User: How does a binder grip a site where a cluster of glutamates lies beside aromatic side chains? The target is a DNA-binding protein from Lachnospiraceae, possibly a single domain of it, and the binder is a nanobody.

Target: MPQLSIDKYKDMKVINKKFLSQKEGAELYSMGIETFRTLANEANAVYKIGKKVLINAEVFEEYLESFRVWR

Starting nanobody: QVQLQESGGGLVQAGGSLRLSCAASGSTSRIAVMGWYRQAPGKEREQVAGITSNGVTRYADSVKGRFTISRDNDTVYLQMNSLKPEDTAVYYCAAAVRRSPGSRLFDGYWGQGTQVTVSS

Backbone model:
Amino acid sequence: MPQLSIDKYKDMKVINKKFLSQKEGAELYSMGIETFRTLANEANAVYKIGKKVLINAEVFEEYLESFRVWR
Amino acid sequence: QVQLQESGGGLVQAGGSLRLSCAASGSTSRIAVMGWYRQAPGKEREQVAGITSNGVTRYADSVKGRFTISRDNDTVYLQMNSLKPEDTAVYYCAAAVRRSPGSRLFDGYWGQGTQVTVSS
Repeated sequence: MPQLSIDKYKDMKVINKKFLSQKEGAELYSMGIETFRTLANEANAVYKIGKKVLINAEVFEEYLESFRVWR
Repeated sequence: QVQLQESGGGLVQAGGSLRLSCAASGSTSRIAVMGWYRQAPGKEREQVAGITSNGVTRYADSVKGRFTISRDNDTVYLQMNSLKPEDTAVYYCAAAVRRSPGSRLFDGYWGQGTQVTVSS
């Protein structure tokens, strides 16, 4: 009987999210959580709602594109 | 498709100022980042400044405090103050554009470049 991996389902779900937690963002973008937090703040991508901290992935990715090395 | 047209280059004495403009046309609603790059003869092209669609700016260390990038609609400006002979280069406008709304894939577009020459 085939079974779907819970880790595979989580990865697909995070890829489609518009807003990420700090942990999710650090994992998705392959960086340390402190680095991700710093860059998300620089990108003006951070939302604070009570104790929750959310990061707009689209805004973050536009900021990340400004680091692209062109040849 | 996005087209970029630079203007404002020229000859200026050291210590002077110059303002570059880059007008974007075409599918401009999907522009995520616009910026300026420069290349001096015999050197690699380097990023000078960039501005995101929500107004976040980045600068090369060599120009911080002297250059200011700004945007008005689909036109991006580079105000260059306290110019030095080492700022002499061809300056290129560039844009990173999402392939479709919400896409994580970006295409790059370049202007033809404008010469900036700073003399002693």

Model: It has to accommodate both charge and nonpolar surface. The site is mostly helical, with the target's Glu58, Glu61, Glu62 and Glu65 near its Tyr63 and Phe67, and Trp70 in an adjoining loop. All structures and effects of sequence changes here are computed, not measured. Numbering is sequential along each chain, not by an antibody scheme.

User: Can A96L be regarded as beneficial for engaging the target?

Model: No, it is predicted to be detrimental. Ala96 in CDR3 rests against the target's Glu65. Leucine keeps that contact and reaches the target's Arg68 and Trp70, while binder Ala94 also meets Trp70. The extra contact does not pay, perhaps because a bulky hydrocarbon suits a carboxylate neighbor poorly.

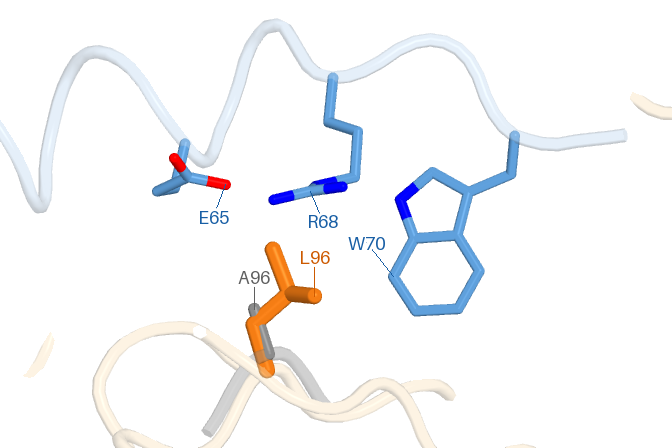
A96L beside target Glu65, Arg68 and Trp70, with the old side chain gray, the new one orange and target residues blue. Here and below, any dashes link polar atoms that lie close in one sampled model; a bond that most other predictions lack is treated as absent in the text.

User: What is the expected effect of V33T on binding?

Model: It is expected to diminish binding. Val33 in CDR1 lies against the target's Glu65 and Ser66. Threonine does too, adding a hydrogen bond to the backbone of target Glu62, and further contacts appear elsewhere. These gains do not explain the decline, and Val33 stays.

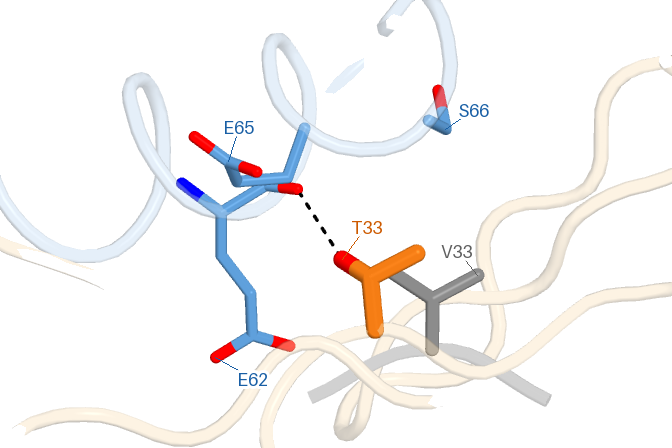
V33T with target Glu62, Glu65 and Ser66.

User: In which direction does V56D shift affinity?

Model: Downward; predicted affinity drops sharply. Val56 in CDR2 nestles against the target's Ala43, Asn44 and Tyr63, whereas the aspartate variant has no reliable modelled placement. Burying a charge on this largely nonpolar patch is probably costly.

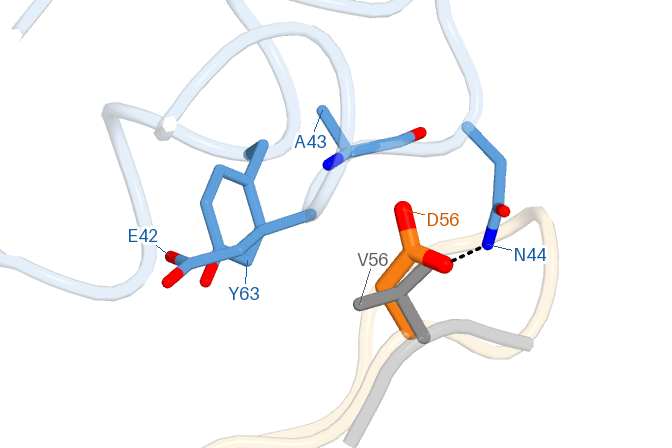
V56D with target Glu42, Ala43, Asn44 and Tyr63.

User: Is T52I harmful or helpful?

Model: Neither, according to the prediction. Thr52 in CDR2 touches the target's Tyr63. Isoleucine keeps that contact and extends to target Glu62, which also gains a hydrogen bond from the backbone of binder Ser53. The hydroxyl seems dispensable, but with no advantage the substitution is not kept.

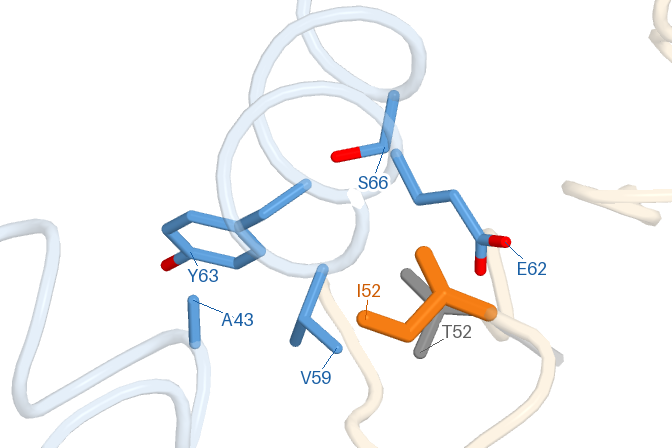
T52I with target Ala43, Val59, Glu62, Tyr63 and Ser66.

User: Does R58W tighten or loosen the modelled complex?

Model: It loosens the modelled complex greatly. The binder's Arg58, in CDR2, lies against the target's Tyr63 and Phe67 and hydrogen bonds to the backbone of its Ser66. With tryptophan, no dependable arrangement emerges. A rigid ring system probably cannot reproduce arginine's combination of flexible reach and hydrogen bonding.

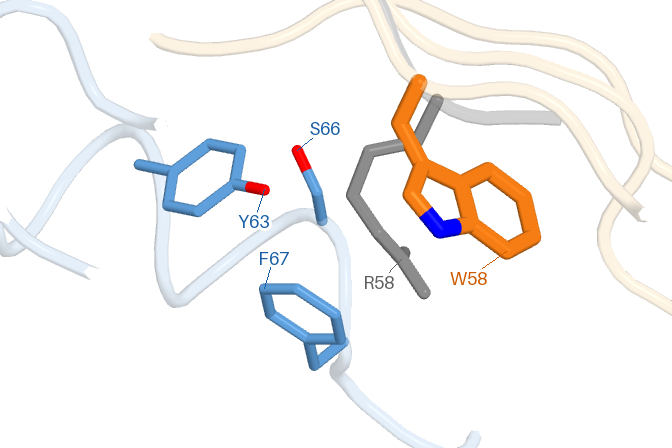
R58W with target Tyr63, Ser66 and Phe67.

User: How does A96S compare with the running best, which is still the starting design?

Model: It outperforms it in predicted affinity and becomes the running best. Serine retains alanine's contact with the target's Glu65 and adds a hydrogen bond to it. Together with the leucine result, this suggests that the position suits a small donor better than added nonpolar bulk.

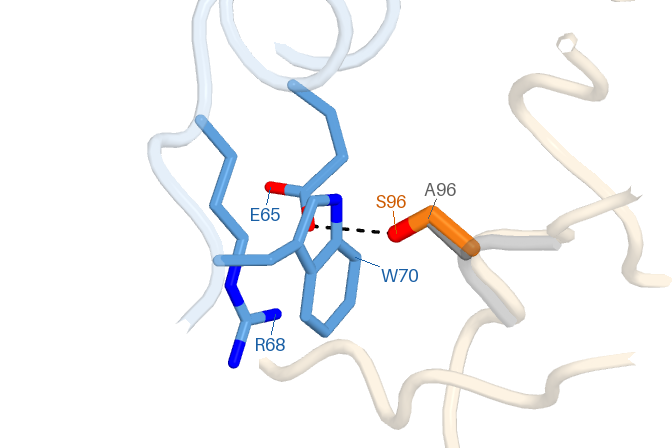
A96S with target Glu65, Arg68 and Trp70.

User: With Ser96 in place, is G108M beneficial?

Model: No, it is predicted to be inconsequential. Gly108 in CDR3 only grazes the target's Trp70, while methionine presses against both Trp70 and target Arg68. However, binder Tyr37 gives up its packing and hydrogen bond with Trp70 and bonds to the Arg68 backbone instead, and binder Phe106 picks up target Glu62. Gains and losses may cancel, and glycine stays.

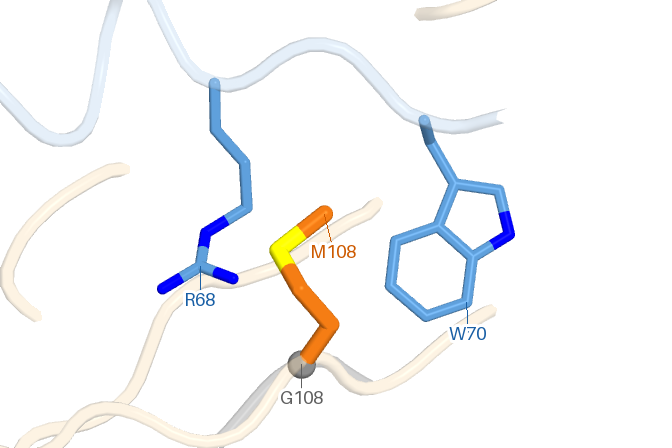
G108M with target Arg68 and Trp70.

User: What effect is expected from R58D?

Model: It is expected to diminish binding severely. Arginine's contacts with the target's Tyr63, Ser66 and Phe67 give way to a complex that cannot be modelled with confidence. Aspartate is short, cannot donate a hydrogen bond to a backbone carbonyl, and brings negative charge to an acidic face; any of these could contribute.

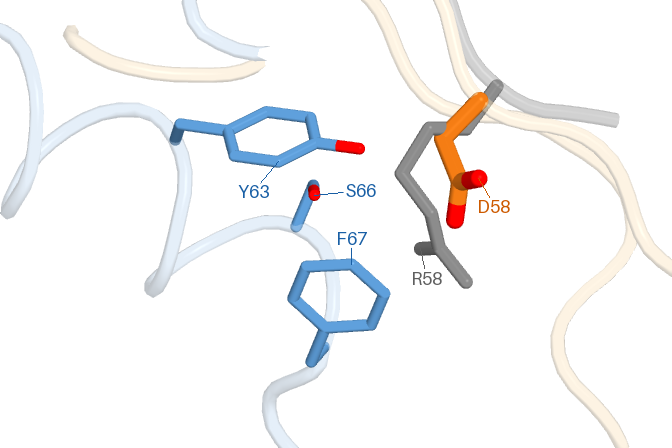
R58D with target Tyr63, Ser66 and Phe67.

User: Which way does S53D move affinity?

Model: Downward; affinity is predicted to drop. Ser53 in CDR2 hydrogen bonds to the target's Glu62. Aspartate replaces that bond with a close approach between negative charges, so repulsion is the likely cause.

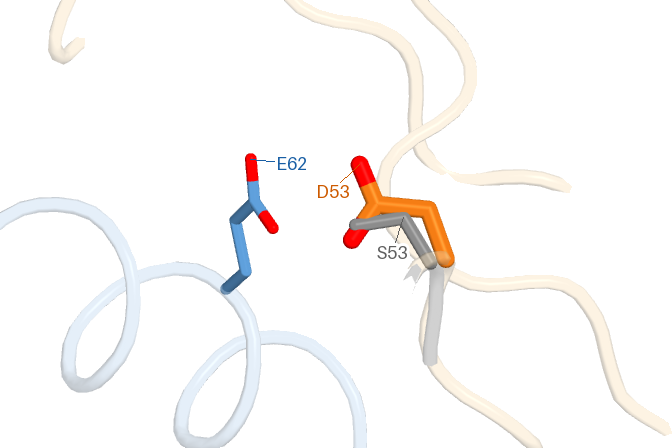
S53D with target Glu62.

User: Does R58Y harm or help?

Model: It does great harm in the prediction. Tyrosine makes no lasting target contact where arginine engaged Tyr63, Ser66 and Phe67. Binder Val33 also loses target Ser66, although binder Ser96 gains target Trp70. Neither aromatic replacement works, so facing aromatic residues seems insufficient reason to supply another ring.

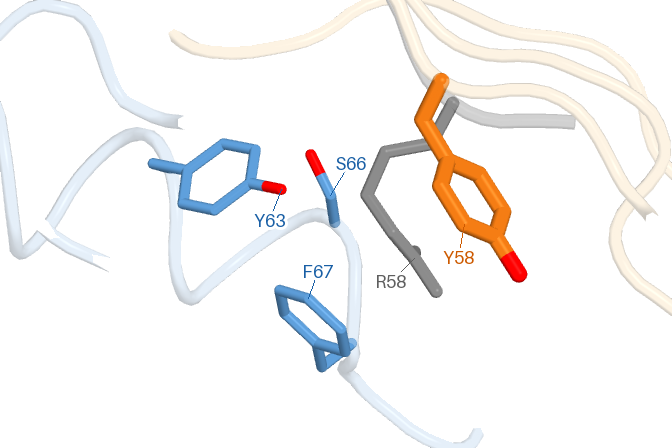
R58Y with target Tyr63, Ser66 and Phe67.

User: Does the modelled complex tighten or loosen with S53R?

Model: The modelled complex tightens. Serine offered a hydrogen bond to the target's Glu62, whereas arginine forms salt bridges with both Glu62 and target Glu58. Binder Arg104 also settles against target Ile15. A long, positive side chain plausibly complements these carboxylates, consistent with aspartate's poor showing. The running best is now A96S/S53R.

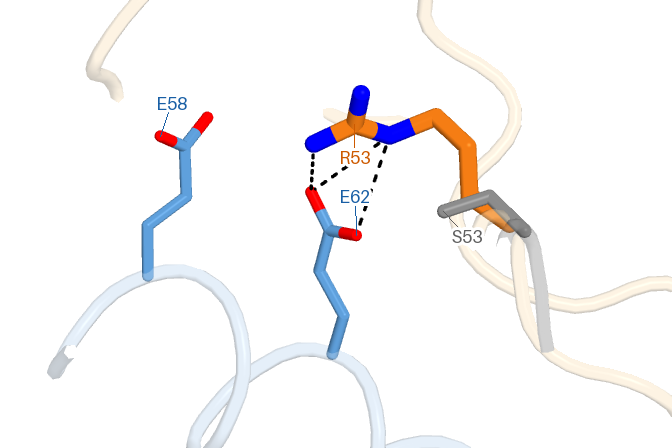
S53R with target Glu58 and Glu62.

User: How does V56I compare with that running best?

Model: It matches it closely in predicted affinity. Isoleucine keeps valine's contacts with the target's Ala43 and Tyr63 but loses Asn44. The patch appears to accept either branched hydrocarbon, unlike aspartate, and valine is retained.

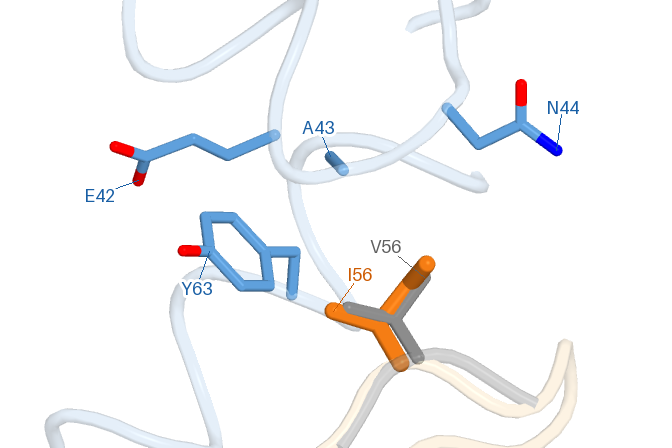
V56I with target Glu42, Ala43, Asn44 and Tyr63.

User: Can F106V be considered beneficial?

Model: No, the prediction is that it is detrimental. Phe106 in CDR3 lies on the target's Glu65, and its backbone hydrogen bonds to target Arg68. Valine keeps only the Glu65 contact. Binder Ser96 also loses its hydrogen bond to Glu65, and binder Arg98 loses its packing on target Glu58 and salt bridge to target Glu61. The ring may brace the loop for these interactions.

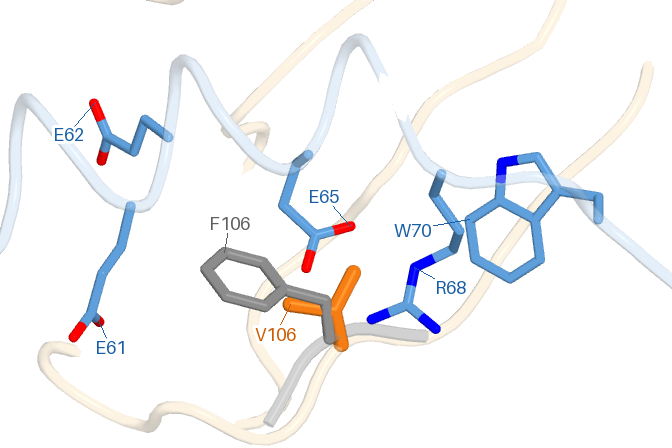
F106V with target Glu61, Glu62, Glu65, Arg68 and Trp70.

User: What should R104V do to binding?

Model: It is expected to have essentially no effect. Arg104 in CDR3 touches the target's Ile15 and forms a salt bridge with its Glu61. Valine hardly reaches Glu61, and binder Arg98 stops packing on target Glu62. The lost bridge may contribute little, perhaps because Arg98 also pairs with Glu61. Arg104 remains.

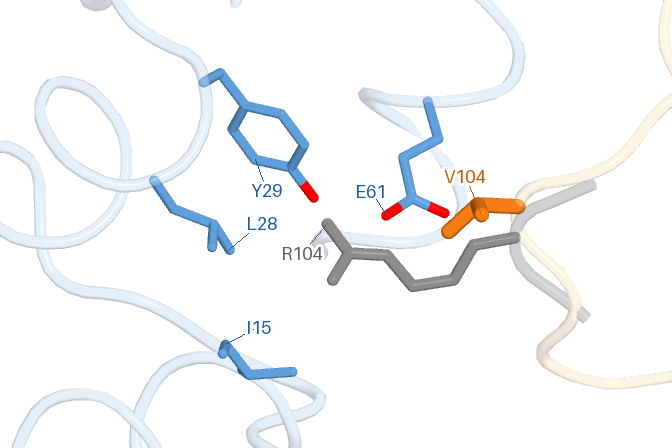
R104V with target Ile15, Leu28, Tyr29 and Glu61.

User: In which direction does A95V push affinity?

Model: Neither direction; predicted affinity is about unchanged. Ala95 in CDR3 just brushes the target's Trp70, and valine has no persistent target contact. The position seems peripheral to the interface, and alanine stays.

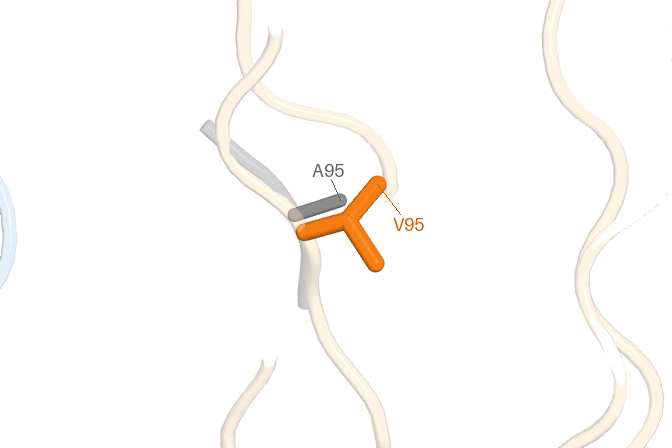
A95V, with no target residue close enough to be drawn.

User: Is R53I harmful or helpful?

Model: Very harmful, by the prediction. The salt bridges from binder Arg53 to the target's Glu58 and Glu62 vanish, and isoleucine scarcely meets Glu62. Binder Arg98 also loses its bridge to target Glu61. A hydrocarbon presumably leaves these carboxylates without a suitable partner.

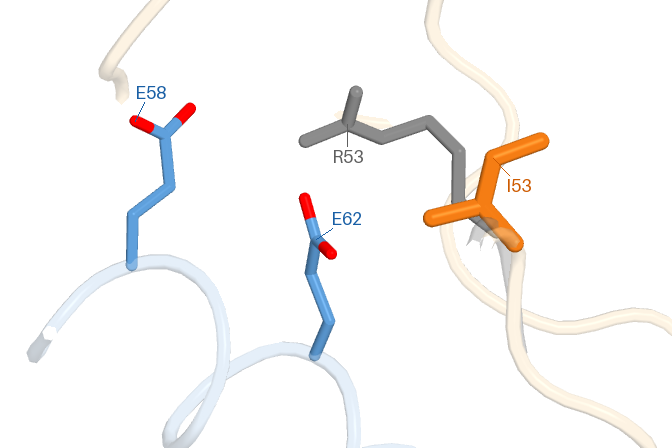
R53I with target Glu58 and Glu62.

User: Does A32S make the modelled complex tighter or looser?

Model: Looser, in the model. Ala32 in CDR1 sits against the target's Glu62, and serine keeps that contact while adding a hydrogen bond. The contacts do not account for the loss. The same exchange helped at binder position 96, so a hydroxyl beside a glutamate is no general recipe.

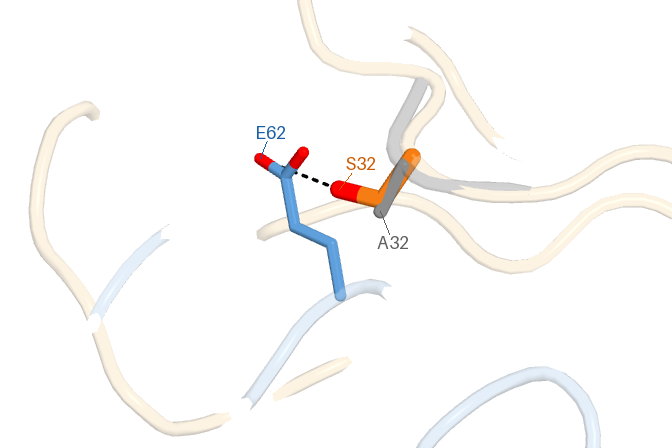
A32S with target Glu62.

User: How does V33H measure up to the running best?

Model: Its predicted affinity is much the same. Histidine touches the target's Glu65 and Ser66 as valine does, and binder Ala94 gains contact with target Trp70. Since histidine is tolerated, polarity alone cannot explain threonine's setback here. Valine is kept.

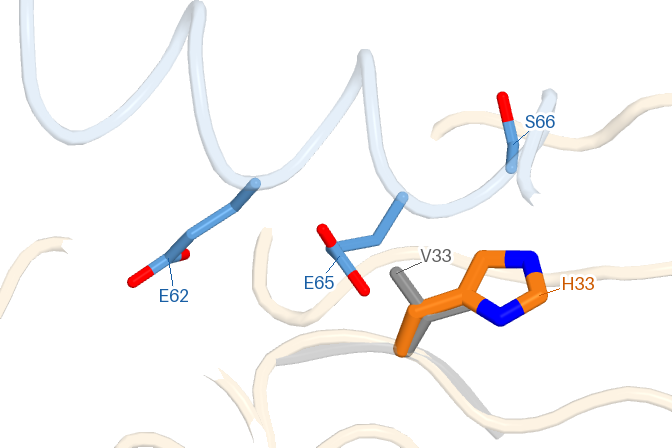
V33H with target Glu62, Glu65 and Ser66.

User: Is R53V beneficial for engaging the target?

Model: No, it is predicted to be detrimental. Valine forfeits arginine's salt bridges to the target's Glu58 and Glu62 and only skims Glu62. Binder Arg98 loses its bridge to target Glu61, and binder Arg104 leaves target Ile15. The missing charge is again the likely cause, though the contacts do not show why isoleucine suffers more.

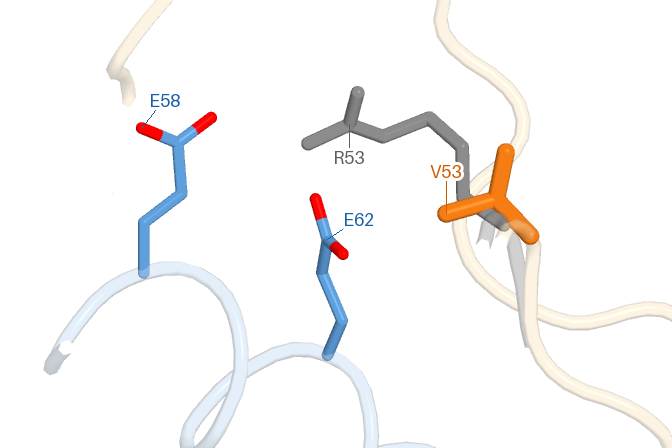
R53V with target Glu58 and Glu62.

User: Which design is best overall, and what does this target want from a binder?

Model: A96S/S53R is predicted to bind far better than the starting nanobody, with moderate confidence in the modelled interface.

Final nanobody: QVQLQESGGGLVQAGGSLRLSCAASGSTSRIAVMGWYRQAPGKEREQVAGITRNGVTRYADSVKGRFTISRDNDTVYLQMNSLKPEDTAVYYCAASVRRSPGSRLFDGYWGQGTQVTVSS

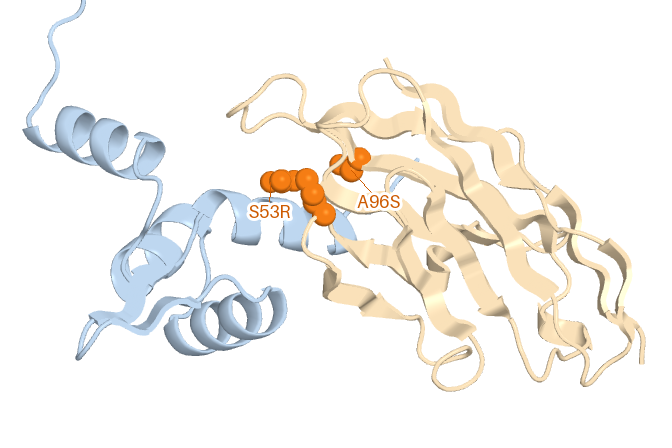
The whole final complex, with the target pale blue, the binder pale orange and the side chains changed by A96S/S53R as orange spheres.

The predictions favor arginine at binder position 53, bridging the target's Glu58 and Glu62, and a small hydrogen bond donor at 96, facing its Glu65. They favor keeping the binder's Arg58 against target Tyr63, Ser66 and Phe67, a branched hydrocarbon at 56 against target Ala43 and Tyr63, phenylalanine at 106 and alanine at 32. Binder Arg98 pairs with the glutamate cluster, and framework Tyr37 and Trp110 meet target Trp70, though none of these was varied. Binder positions 52, 95, 104 and 108 tolerate the replacements tried.

The predictions disfavor aspartate at binder positions 53, 56 and 58, aromatic rings at 58, branched hydrocarbons at 53, leucine at 96, valine at 106 and threonine at 33. An added contact or hydrogen bond is not enough in itself: the favored substitutions give particular target glutamates a chemically matched partner while preserving the surrounding packing.